Design review of an antibody Fv against a Halomicroarcula Rid family hydrolase

The surface covered by this antibody Fv, on a Rid family detoxifying hydrolase from Halomicroarcula, comprised two acidic loops and a neighbouring helical face. Every structure and binding outcome described here was computed, and none was measured.

Target sequence: MEHIQTDAAPSFDGLPIGQATKHGDSIYLAQSPRDPETEELVSRDPAEQAEQVFQNIQAILSAADSNCEDIVKATVYLTDLDDADAVNQVYREYVGEPFPARCAVQVDDLAGDMKVEIDIVAAA

Starting Fv: VH: EVKLQQSGAELVMPGASVKMSCKASGYDFAFYYMHWVKQRPGQGLEWIGAIRQFRDRISYNQKFKGKATLTVDESSSTAYMQLSSLTSEDSAVYYCARLLKKAFYWGQGTTLTVSS VL: DIVMTQSQKFMSTSVGDRVSVTCKASQNIGSKLAWYQQKPGQSPKALIYSANKRASGVPDRFTGSGSGTDFTLTISNVQSEDLAKYFCQQRKKLPFTFGGGTKLEIK

Numbering runs sequentially along each chain, without an antibody scheme. Binder residues are labelled heavy-chain or light-chain, and all others belong to the target. Each candidate was made from the baseline, the best design up to that point.

The first candidate changed K to T at light-chain position 93, in CDR-L3, where the lysine had only grazed T38. This mutation was predicted to yield a tighter binder, and it was carried forward. The threonine made no lasting target contact, so the contacts did not explain the gain.

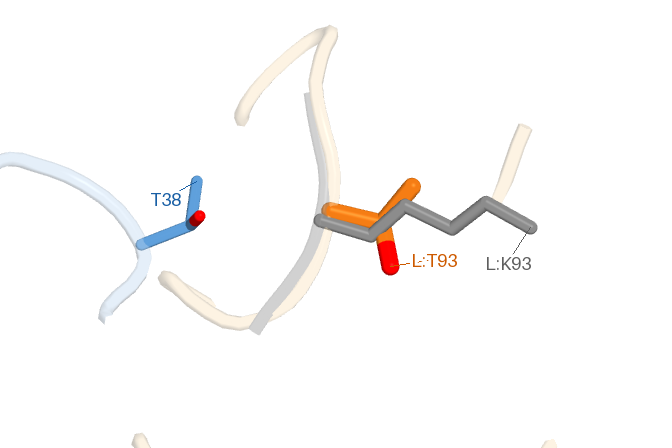
K to T at light-chain position 93 is shown near T38, with the old side chain gray, the new one orange and target residues blue. Dashes in these pictures mark polar contacts in a single prediction; the discussion ignores those that don't recur across predictions.

Next came L to R at light-chain position 94, where the leucine had rested against T38. In the model, this variant engaged the target more strongly than the baseline did, and it became the new baseline. The arginine formed salt bridges with D35 and E37, and light-chain K32 settled against E39, while heavy-chain H35 and light-chain F96 lost their packing with E37. Pairing with two carboxylates probably outweighed the packing given up.

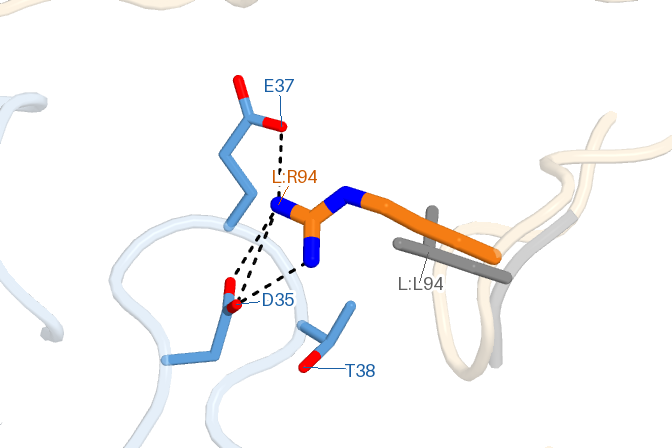
L to R at light-chain position 94 is shown with D35, E37 and T38.

R to G at light-chain position 94 then replaced the arginine that bridged D35 and E37. Against the baseline, it was predicted to leave a much poorer binder. Glycine held no stable contact, and heavy-chain K102 lost its salt bridge to D13. New interactions, including a bridge from light-chain R91 to E37, apparently could not replace the arginine's pairing.

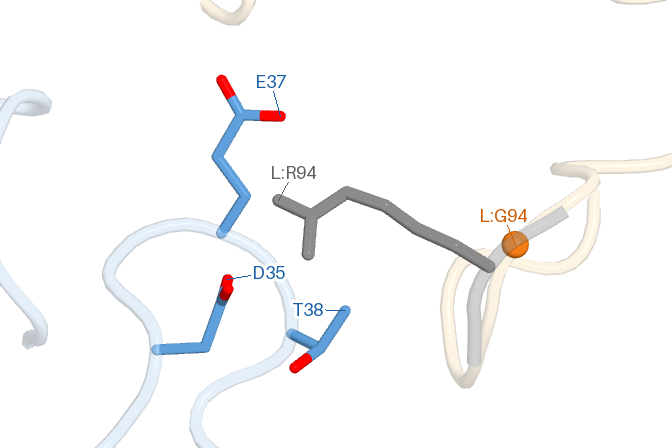
R to G at light-chain position 94 is shown with D35, E37 and T38.

In CDR-H2, R to T at heavy-chain position 52 replaced a hydrogen-bond partner of Q55. The computed result was a large loss of binding relative to the baseline. The variant could not be placed reliably on the target, leaving its contacts unknown. Threonine may simply have been too short to reach Q55.

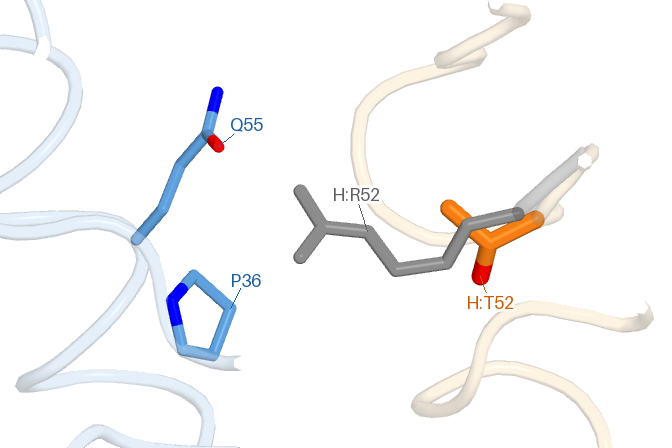
R to T at heavy-chain position 52 is shown near P36 and Q55, with the variant overlaid on the baseline pose.

F to P at heavy-chain position 31, in CDR-H1, exchanged a ring that lay against Q58, A59 and S62. The prediction made this candidate far inferior to the baseline. Proline only brushed A8, and light-chain R91 lost its salt bridge to E39. The small proline ring probably could not cover the helix as phenylalanine had.

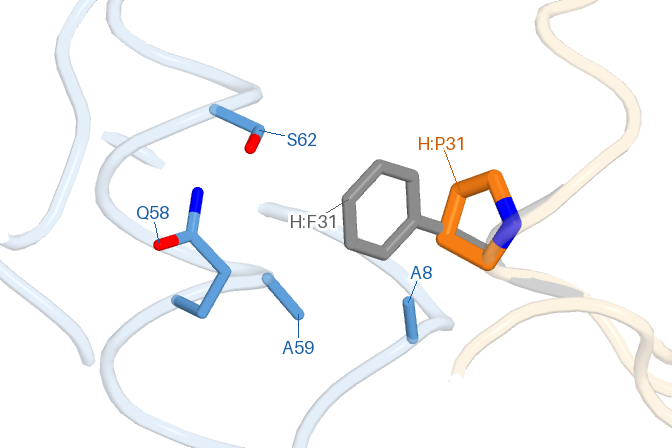
F to P at heavy-chain position 31 is shown with A8, Q58, A59 and S62.

Another candidate carried R to P at heavy-chain position 55. The arginine had formed salt bridges with E51 and E93, packed against Q55 and Y94, and hydrogen-bonded to Y94. The mutation yielded a far looser binder in the model. Proline kept only the Q55 packing, and heavy-chain F54 lost its own packing there. Removal of the charged network was the likely cause, perhaps compounded by backbone strain.

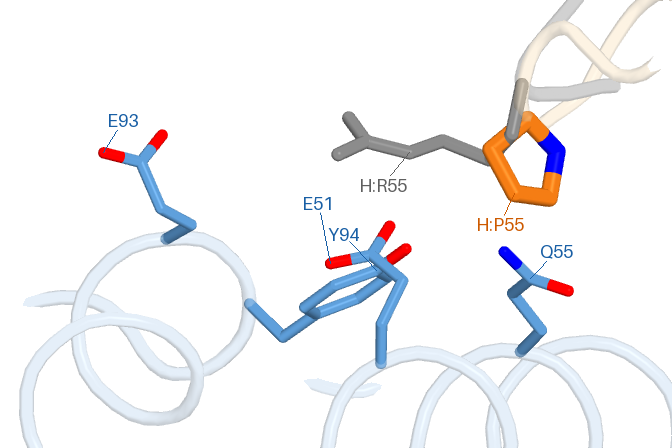
R to P at heavy-chain position 55 is shown with E51, Q55, E93 and Y94.

K to P at light-chain position 32, in CDR-L1, replaced a lysine that hydrogen-bonded to the T38 backbone, lay against E39 and paired with E40. This variant was predicted to engage the target much less strongly than the baseline did. Proline made no persistent contact, light-chain R91 lost its bridge to E39, and heavy-chain K102 lost its bond to the S11 backbone. The lysine's reach and charge probably helped anchor the Fv on this acidic loop.

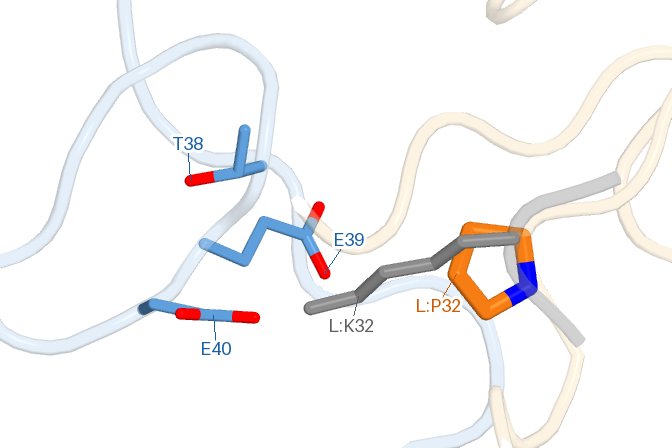
K to P at light-chain position 32 is shown with T38, E39 and E40.

In CDR-H3, L to Q at heavy-chain position 99 altered a side chain that packed against E37. It was expected to leave a poorer binder than the baseline. Glutamine still packed there, but E39 lost its contacts with light-chain K32 and light-chain R91. A polar amide in place of leucine may have subtly shifted the fit against this loop.

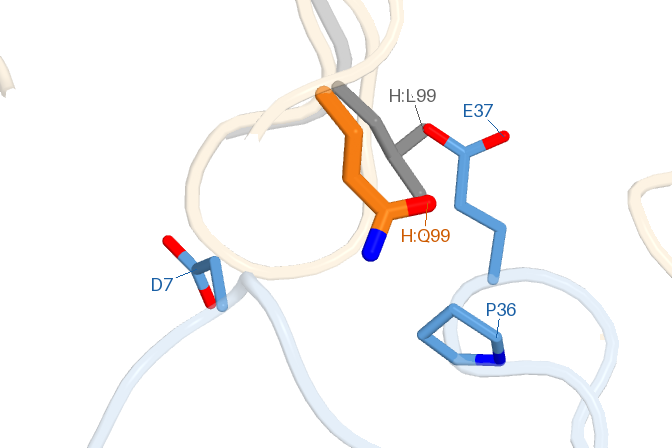
L to Q at heavy-chain position 99 is shown with D7, P36 and E37.

R to I at heavy-chain position 55 revisited the arginine that touched E51, Q55, E93 and Y94. Predicted binding showed a large loss relative to the baseline. Isoleucine found no steady partner, hydrogen bonds to the S11 backbone and D13 disappeared elsewhere, and light-chain K32 switched its salt bridge from E40 to E39. Since isoleucine fared like proline, the missing arginine seemed a better explanation than backbone strain alone.

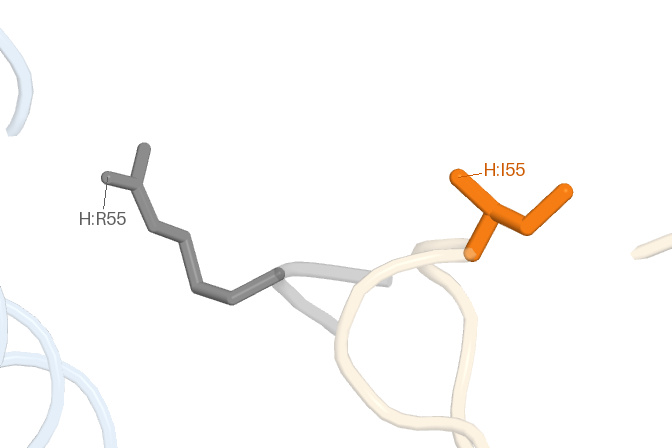
R to I at heavy-chain position 55 is shown with the baseline overlaid on the new pose and no target residue close enough to draw.

F to S at heavy-chain position 54 replaced a ring resting on Q55 and Q58. In computed binding, this candidate was far inferior to the baseline. Serine made no lasting contact, and heavy-chain R55 lost its hold on Q55 and Y94, although the light chain gained interactions with E39 and E40. The ring probably both covered the helix and helped position the adjacent arginine.

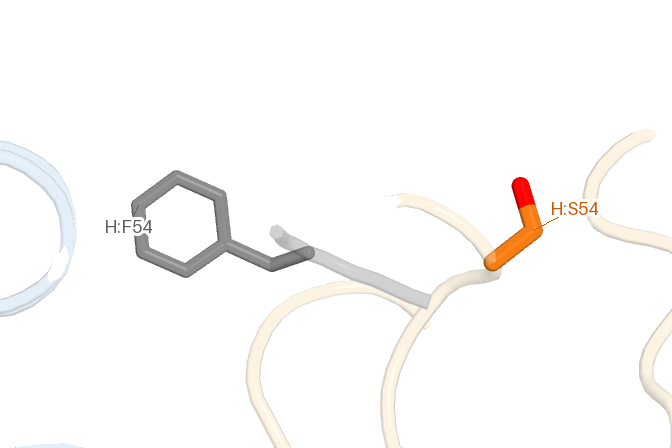
F to S at heavy-chain position 54 is shown with the baseline overlaid on the new pose and no target residue near enough to appear.

K to R at light-chain position 53, in CDR-L2, changed a residue that only skimmed D13. It was predicted to yield a binder about equivalent to the baseline, and it was not kept. Arginine touched D13 just as lightly, consistent with a peripheral site that accepted either positive side chain.

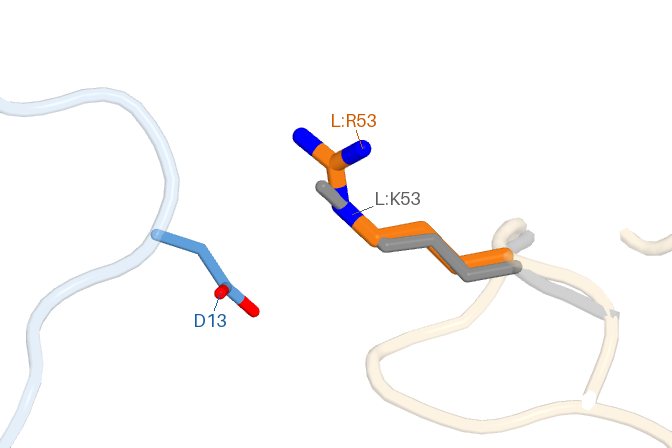
K to R at light-chain position 53 is shown with D13.

F to H at heavy-chain position 31 returned to the ring covering Q58, A59 and S62. The modelled variant engaged the target far less strongly than the baseline did. Histidine made only glancing contact with A8, A59 and S62. Together with the proline result, this suggested that the patch favored a large nonpolar face, which a smaller, polar aromatic ring could not supply.

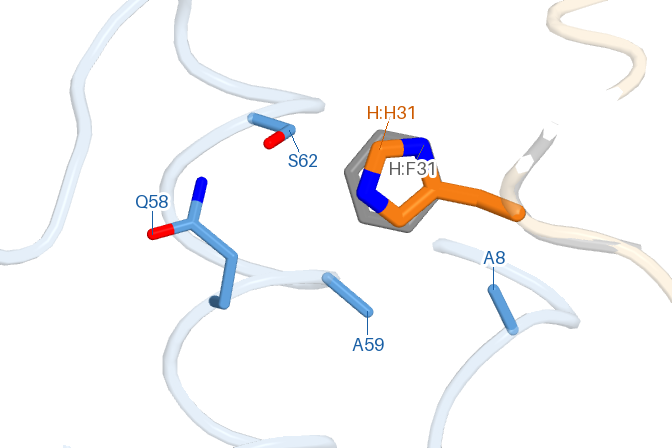
F to H at heavy-chain position 31 is shown with A8, A59 and S62.

Y to W at heavy-chain position 32 replaced a tyrosine that hydrogen-bonded to T6 and lay against D7 and A8. It was predicted to leave a much poorer binder than the baseline. No dependable pose emerged, so any explanation was tentative: tryptophan lacks the hydroxyl and may have been too bulky.

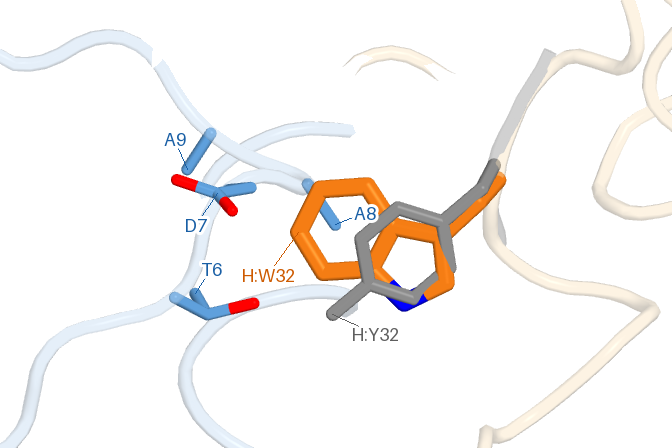
Y to W at heavy-chain position 32 is shown near T6, D7, A8 and A9, with the variant overlaid on the baseline pose.

R to T at light-chain position 94 again replaced the partner of D35 and E37. The result was a loss of predicted binding relative to the baseline. Threonine made no stable contact and light-chain K32 stopped packing against E39, while heavy-chain D28 gained a hydrogen bond to S62. Like leucine and glycine, threonine probably fell short because it offered the two carboxylates no positive charge.

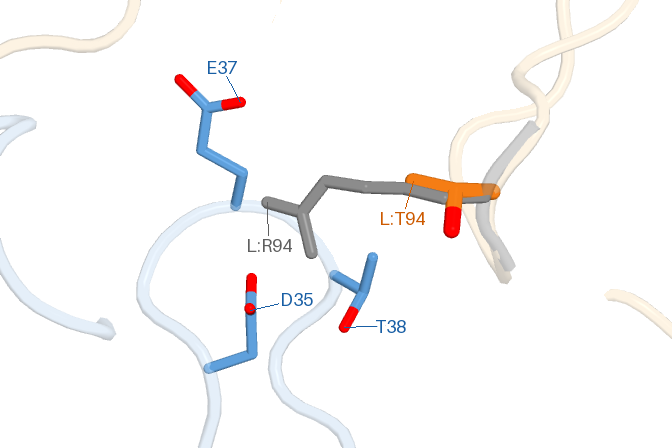
R to T at light-chain position 94 is shown with D35, E37 and T38.

The best design combined K to T at light-chain position 93 with L to R at light-chain position 94. It was predicted to bind far better than the starting Fv, with a confidently modelled interface.

Final Fv: VH: EVKLQQSGAELVMPGASVKMSCKASGYDFAFYYMHWVKQRPGQGLEWIGAIRQFRDRISYNQKFKGKATLTVDESSSTAYMQLSSLTSEDSAVYYCARLLKKAFYWGQGTTLTVSS VL: DIVMTQSQKFMSTSVGDRVSVTCKASQNIGSKLAWYQQKPGQSPKALIYSANKRASGVPDRFTGSGSGTDFTLTISNVQSEDLAKYFCQQRKTRPFTFGGGTKLEIK

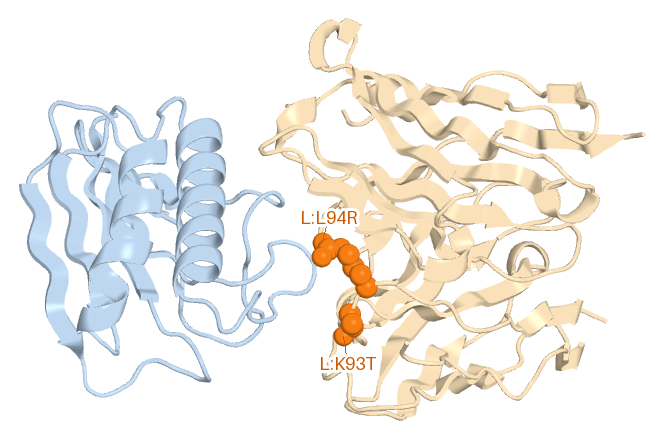
The whole final complex is shown with the target pale blue, the binder pale orange and the side chains that differ from the start as orange spheres.

Overall, the predictions favored long, positive side chains within reach of the target's carboxylates: light-chain R94 at D35 and E37, light-chain K32 at E40, and heavy-chain R55 at E51 and E93. Placement seemed to matter more than total charge, since threonine was preferred to lysine at light-chain position 93. Heavy-chain R98 and K102 and light-chain R91 and K92 also formed salt bridges, but were never mutated.

The predictions also favored phenylalanine at heavy-chain positions 31 and 54 against the helix, arginine at heavy-chain position 52 beside Q55, tyrosine at heavy-chain position 32 along T6 to A8, and leucine at heavy-chain position 99 against E37. They argued against shorter, neutral replacements for the engaged basic residues, smaller or more polar residues at the nonpolar packing sites, tryptophan at heavy-chain position 32, and proline at the contact positions where it was tried.